A histidine exposed on a helical bundle is the hallmark of Hpt domains, which use it to relay phosphoryl groups in bacterial signalling. The target here was an Hpt domain-containing protein from Ferrimonas, possibly a single domain of it, and the binder was a 112-residue nanobody. All structures and outcomes below were computed, and no statement about binding rests on experiment.

Target sequence: MAVILNETCIDNLAADAGEDLLGELITVFIDEMEHRQEQVREANVMGQYQELAHSIKGSALTFGADALAEIAKEIEHRSKDQDQEVTAKLPELELCLKQTREQYQNYLNKLP

Starting nanobody: EVQLVESGGGLVQAGGSLRLSCVASGIDIDDSDLAWYRQPPGNERDWVATIFAFSTLYADSVKGRFTVSRDNAKNTLYLQMNSLEPEDTATYYCWDFRNAIWGQGTLVTVSS

Computed backbone of the complex, before any changes:
């Protein structure tokens, strides 16, 4: 089962981007996931699901949100295939977005 | 395969302006989190700016003088540098957060 927050990926991000920038980067990621959650609630056509899932997957991979990346990948794939069962996956995506934001907020709160 | 190629560097007088380009392949600039870094001669690489889906962050030393933008049609990230100072002399790099890929850099020299 994929992890919600991959600490190794976060450590690598901090090493590459700069340790003192990490808090700002995580803050931006949390804010982005909040915007994406609102967009998911408003989406109602396959093209919107595909675009949102693609964007969520990209950000999730960047920040090590592996569980979110997995479900976003599946939704993107099903949407490309016009698979109507994708709508049954949207509540799972919304839950994962919420859990991801909570975990990253907790991580942010523990930074020095 | 992801690749970033910087260009537009050169020699410029203090107070002048210059625009750098970072042409991307293998990623979609529109949905990518991308950054500019710079490495002054003989020093460590410093963060300059990062563009996200909903926000752009700037280092305090460049706020109000530098602007990051995207041109989706050309899959290119820009750094517009105004009011250049000798302290801005550096090799400028573009960086893709998701793939942790650097470009080769473009040298900017600001003379007094």
């Amino acid at each position: 089962m994929a992890v919600i927050l991959n600490e190794t990926c976060i450590d690598n991000l901090a090493a590459d981007a700069g340790e003192d920038l990490l808090g700002e980067l995580i803050t931006v990621f949390i804010d982005e996931m909040e915007h994406r959650q609102e967009q998911v609630r408003e989406a109602n056509v396959m093209g919107q699901y595909q675009e949102l899932a693609h964007s969520i997957k990209g950000s999730a991979l960047t920040f090590g949100a592996d569980a979110l990346a997995e479900i976003a990948k599946e939704i993107e794939h099903r949407s490309k295939d016009q698979d109507q069962e994708v709508t049954a996956k949207l509540p799972e995506l919304e839950l994962c977005l919420k859990q991801t934001r909570e975990q990253y907020q907790n991580y942010l709160n523990k930074l020095p | 395969e992801v690749q970033l190629v910087e260009s537009g560097g050169g020699l410029v007088q203090a107070g002048g302006s210059l625009r750098l380009s970072c042409v991307a392949s293998g990623i979609d600039i529109d949905d990518s989190d991308l950054a500019w870094y710079r490495q002054p001669p003989g020093n460590e690489r410093d963060w300059v700016a990062t563009i996200f889906a909903f926000s752009t962050l700037y280092a305090d030393s460049v706020k109000g003088r530098f602007t990051v933008s995207r041109d989706n049609a050309k899959n290119t990230l820009y750094l517009q540098m105004n009011s250049l100072e000798p302290e801005d002399t550096a090799t400028y790099y573009c960086w893709d957060f998701r793939n942790a890929i650097w470009g080769q850099g473009t040298l900017v020299t600001v003379s007094s």

Numbering runs sequentially along each chain rather than following an antibody scheme. In the starting model, the nanobody's CDR1 lay near the target's H54 and E32, its CDR2 covered the helical stretch from L25 to R36, and its CDR3 reached L13, D16, L25 and L61. Framework residues Y37 and W47 met target A17 and L21, respectively. Each variant was made from, and compared with, the best design so far, called the working design. Edits always refer to the nanobody.

F52A/R98K gave a large predicted loss. F52 in CDR2 had rested on target L25 and V28, and R98 in CDR3 on target L61. No reliable complex emerged, so the cost could not be divided between the lost ring and the altered basic side chain.

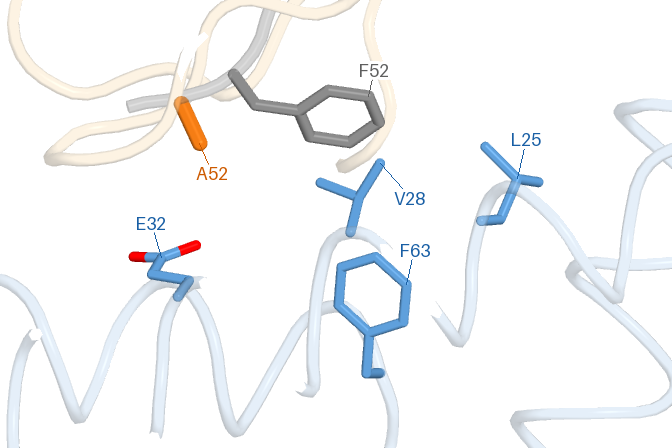
F52A beside target L25, V28, E32 and F63, with the old side chain in gray, the new one in orange and target residues in blue. These views use one predicted model apiece and draw its polar contacts as dashes; the text counts only contacts that most of the models share.

With D33I/W95S, predicted affinity increased, and this variant became the working design. In CDR1, D33 had placed a negative charge near target E32, whereas isoleucine nestled against target S59, T62 and F63. In CDR3, serine gave up the tryptophan's contact with target D16. The backbone of binder A53 gained a hydrogen bond to target E32, while Y37 lost its bond to the target A17 backbone. Trading repulsion for nonpolar contact plausibly helped, although neither edit was tested alone.

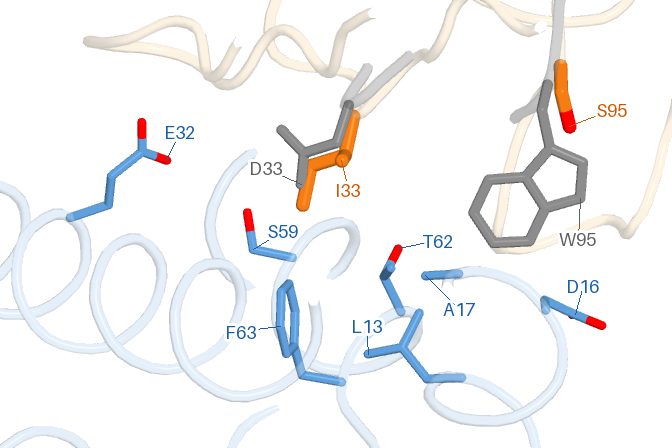
D33I/W95S with target L13, D16, A17, E32, S59, T62 and F63.

The calculation strongly disfavored I33M/A53V. Flexible methionine replaced the branched isoleucine, and valine added bulk in CDR2 where the backbone bonded to target E32. Either could have disturbed the fit, but the variant could not be placed with confidence.

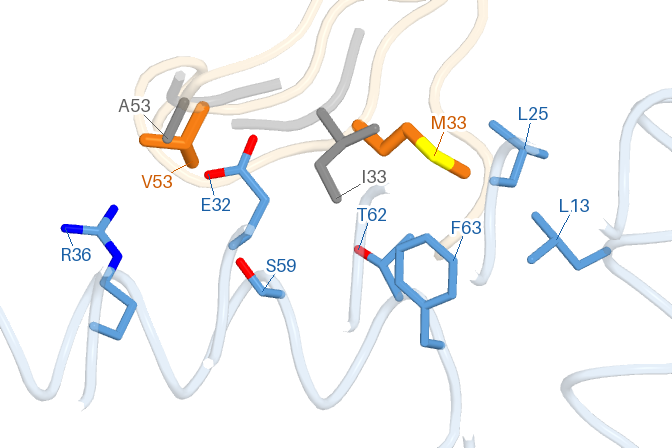
I33M/A53V with target L13, L25, E32, R36, S59, T62 and F63.

D30E/F54L also produced a large predicted loss. D30 in CDR1 had no persistent contact, while F54 in CDR2 lay against target E32, H35 and R36 and bonded to E32 through its backbone. Without a dependable model, the cause remained unclear.

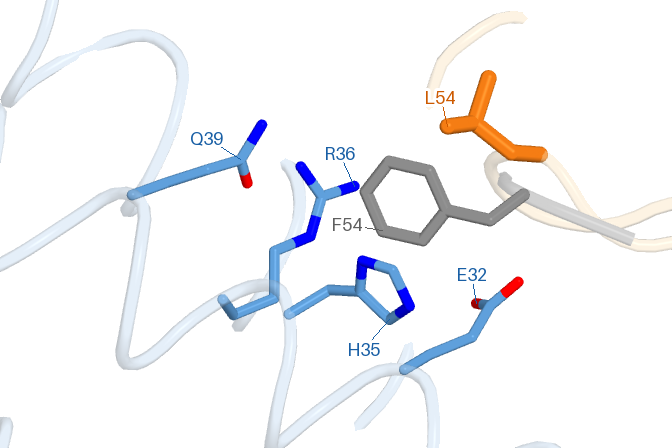
F54L, laid onto the earlier design's pose, with target E32, H35, R36 and Q39.

Predicted affinity decreased with D31N/F52G. Asparagine in CDR1 turned a glancing contact with target S55 into a hydrogen bond, but glycine only grazed target V28, where the ring had spanned L25, V28, E32 and F63. The backbone bonds from binder A53 and F54 to target E32 also disappeared. The missing ring probably outweighed the new polar contact.

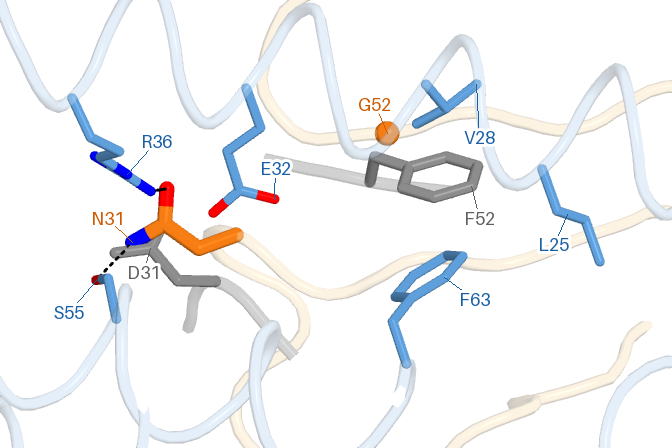
D31N/F52G with target L25, V28, E32, R36, S55 and F63.

S55M alone caused a large predicted loss. This CDR2 serine had only brushed target V28 and E32, and methionine yielded no credible complex. The position may have had little room for a long side chain.

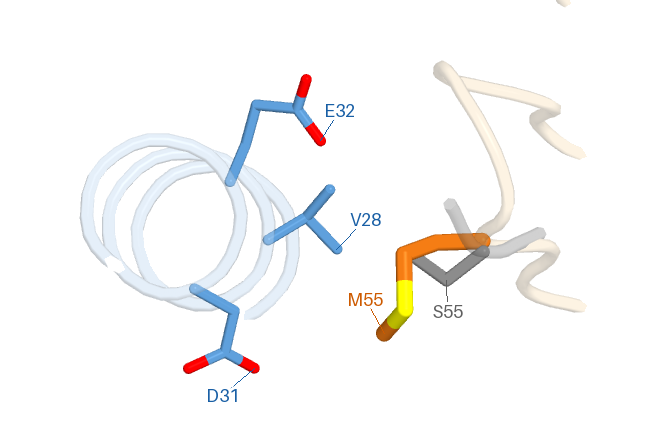
S55M with target V28, D31 and E32.

F54V/L57V was heavily disfavored by the calculation. It shortened two CDR2 side chains, one facing target E32, H35 and R36 and the other E24, L25 and V28. Reduced reach was a possible cause, though no trustworthy structure was obtained.

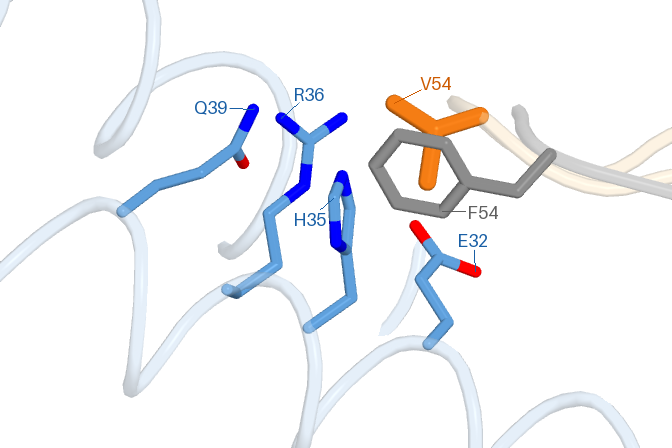
F54V with target E32, H35, R36 and Q39.

For D31N/L57I, the result was a predicted loss. N31 now hydrogen-bonded to the side chain and backbone of target H54, but I57 retained only target E24, leaving L25 and V28. Branching closer to the backbone may have suited this nonpolar surface less well, although a cost from D31N could not be excluded.

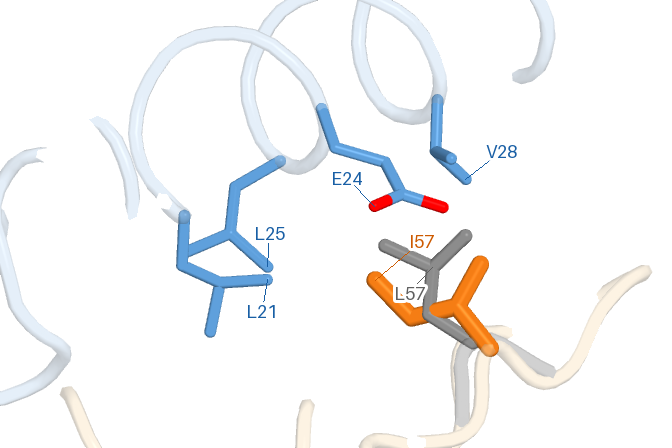
L57I with target L21, E24, L25 and V28.

F97T sharply decreased predicted affinity. The CDR3 phenylalanine had leaned on target L13, and with threonine the binder found no well-defined position. A small polar residue presumably could not replace the ring's hydrophobic cover.

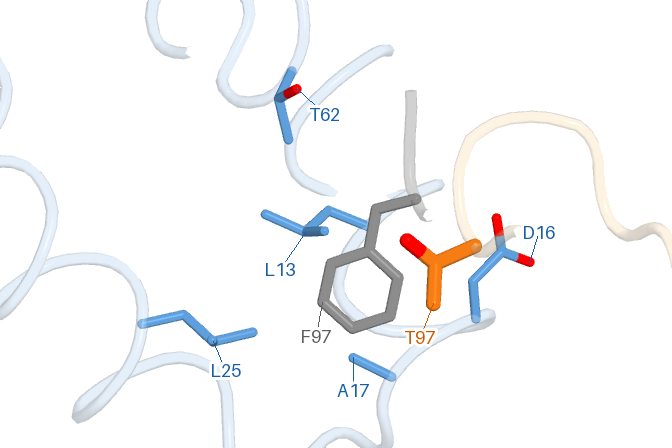
F97T with target L13, D16, A17, L25 and T62.

F54I brought a large predicted gain and was carried forward. Isoleucine kept the contacts with target E32, H35 and R36, including the backbone bond to E32. Elsewhere, binder D30 gained a hydrogen bond to target H54, binder D31 met target G58, and the backbone of binder S55 bonded to target E32. The compact side chain may have let both loops settle more closely. The contacts did not explain why leucine and valine had fared so differently, and each of those had come with a second edit.

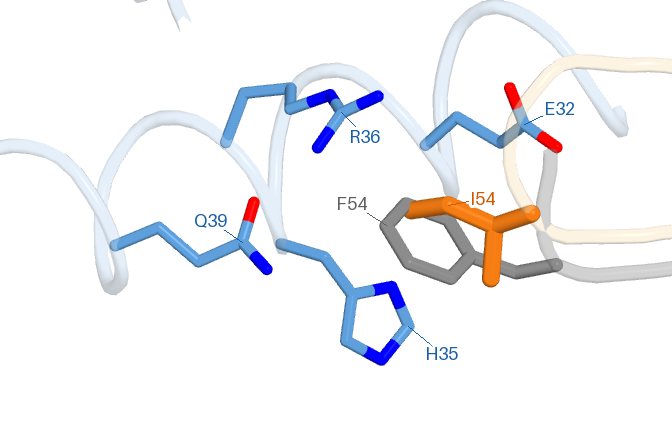
F54I with target E32, H35, R36 and Q39.

I33V/F52T led to a large predicted loss. Both side chains shrank, one over target S59, T62 and F63 and the other over L25, V28, E32 and F63. No reliable complex was found, consistent with an underfilled hydrophobic centre.

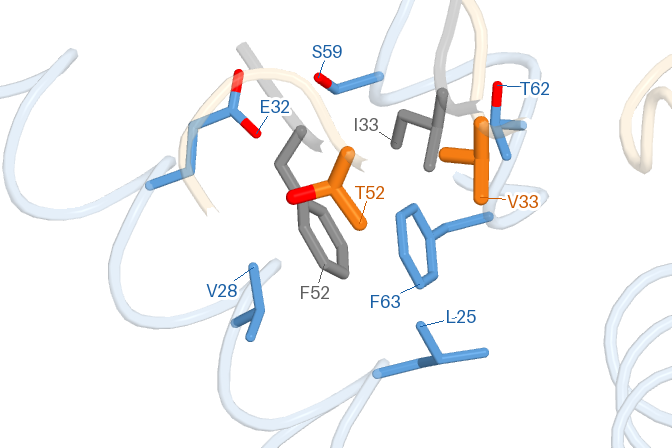
I33V/F52T with target L25, V28, E32, S59, T62 and F63.

The calculation favored T50I/A53D, which became the working design. In CDR2, position 50 shifted its contact from target L25 to L21. D53 formed a salt bridge with target R36, although it sat near the like-charged E32 and lacked the alanine's backbone bond to it. Binder D30 drew against target H54, while F52 lost touch with target E32 and F63. The salt bridge, the more hydrophobic residue 50, or both could have accounted for the gain.

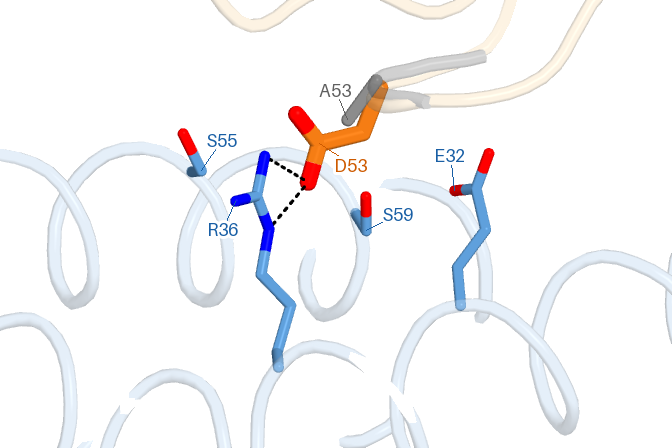
A53D with target E32, R36, S55 and S59.

Predicted affinity fell steeply with D31L/L57N. Leucine replaced an aspartate beside target H54 and G58, and polar asparagine replaced a leucine on target E24 and V28. Either reversal of polarity might have been responsible, as the model was too uncertain to show new contacts.

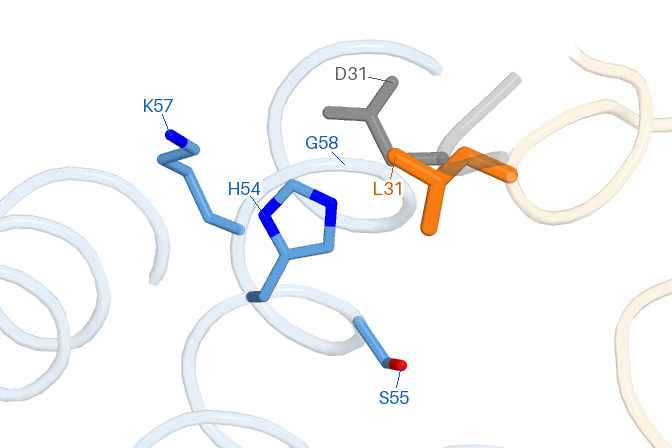
D31L with target H54, S55, K57 and G58.

I33W gave a predicted loss. Tryptophan kept target T62 and F63, added V28 and F29, and hydrogen-bonded to S59. However, binder D30 no longer rested against target H54, and L57 left target V28. The bulky ring seemed to enlarge its own footprint at the expense of other parts of the interface.

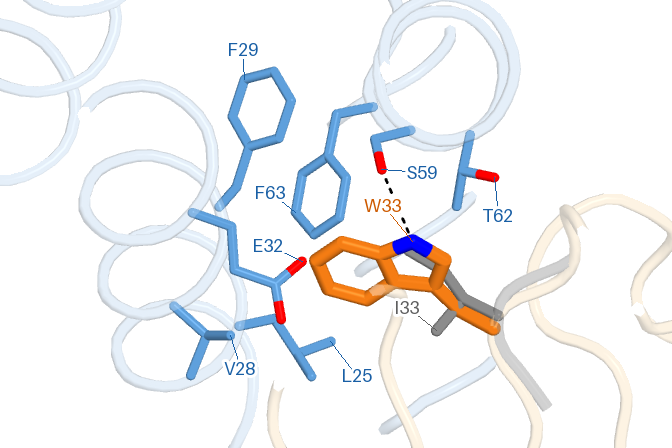
I33W with target L25, V28, F29, E32, S59, T62 and F63.

F52V was strongly disfavored by the calculation. Valine kept target V28 and touched F63 but gave up L25, which binder I50 took over. Binder D30, I54 and R98 lost nonpolar contact with target H54, R36 and T62, respectively. This single edit suggested that the ring helped seat all three loops, in keeping with every earlier replacement of F52.

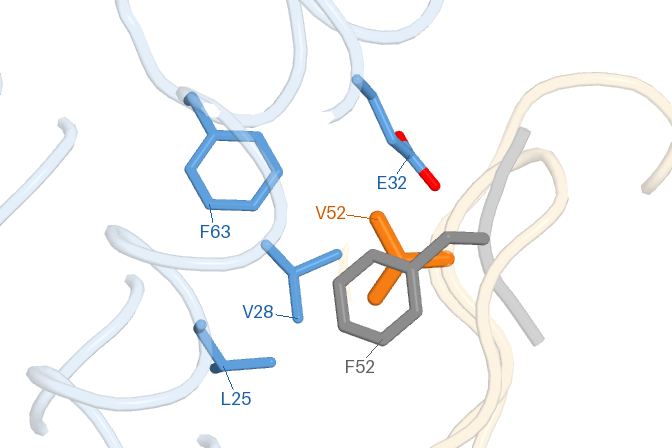
F52V with target L25, V28, E32 and F63.

D30N/A100V resulted in a large predicted loss. N30 let go of target H54, and V100 in CDR3 lost the alanine's faint contact with target D16. Binder D31 bonded to H54 instead but left target G58, while Y37 and R98 lost their bonds to the backbone of target A17 and G58. Neutralizing the histidine's partner may have contributed.

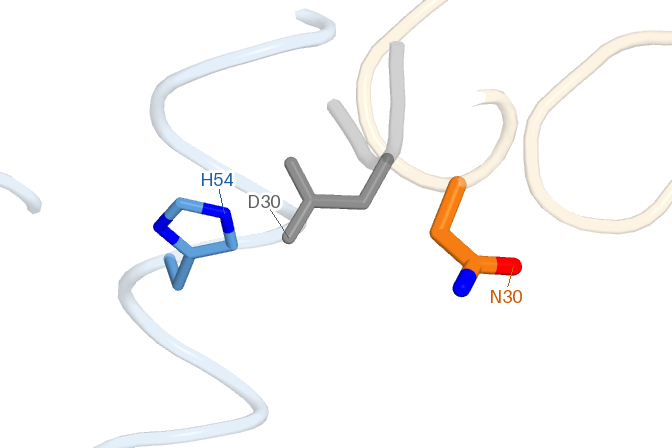
D30N with target H54.

Predicted affinity decreased greatly with D30G/S95P. Glycine abandoned target H54, and proline lost the serine's marginal contact with target D16. Binder D31 again moved from target G58 to bond with H54, and F97 left target L25. Either the missing carboxylate or a proline constraining the base of CDR3 could have been the cause.

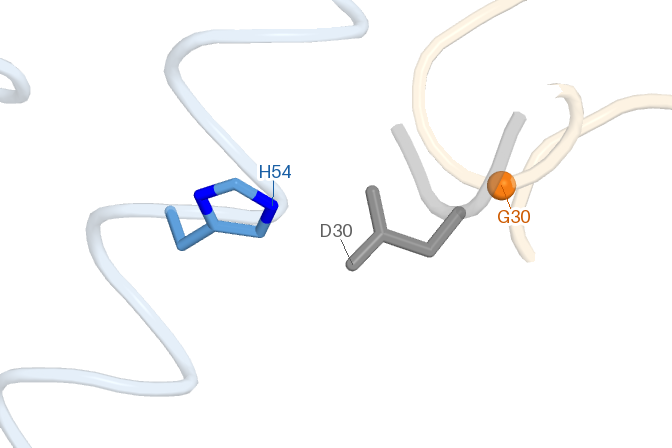
D30G with target H54.

The best design overall carried D33I/T50I/A53D/F54I/W95S. Its modelled interface was confident, and it showed a large predicted gain over the start.

Final nanobody: EVQLVESGGGLVQAGGSLRLSCVASGIDIDDSILAWYRQPPGNERDWVAIIFDISTLYADSVKGRFTVSRDNAKNTLYLQMNSLEPEDTATYYCSDFRNAIWGQGTLVTVSS

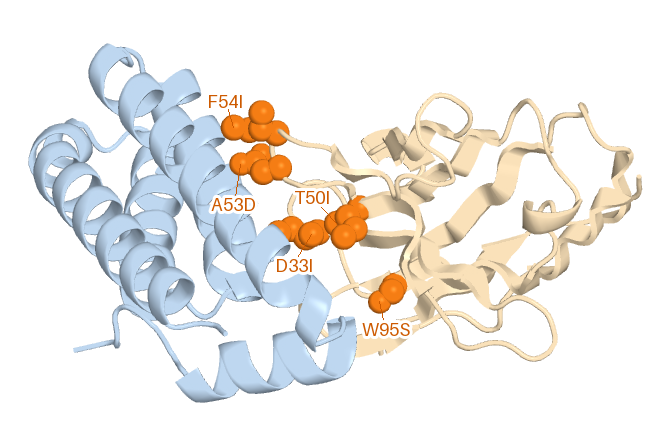
The whole final complex, with the target in pale blue, the binder in pale orange and side chains that differ from the start as orange spheres.

For this target, the predictions favored a well-fitted hydrophobic centre: phenylalanine at binder position 52 over target L25 and V28, phenylalanine at 97 over target L13, A17 and L25, and isoleucine at 33 against target T62 and F63. Isoleucine at binder position 54, facing target E32, H35 and R36, gave the clearest isolated gain, and a small serine at 55 kept CDR2 bonded to E32. With support only from paired edits, the predictions also favored leucine at binder position 57 on target V28, isoleucine at 50 on target L21, aspartate at 53 opposite target R36, and aspartates at 30 and 31 beside target H54. The changes to avoid, by the same calculations, were shrinking F52 or F97, adding bulk at 33 or 55, and probably placing an acid at 33, where it faced target E32.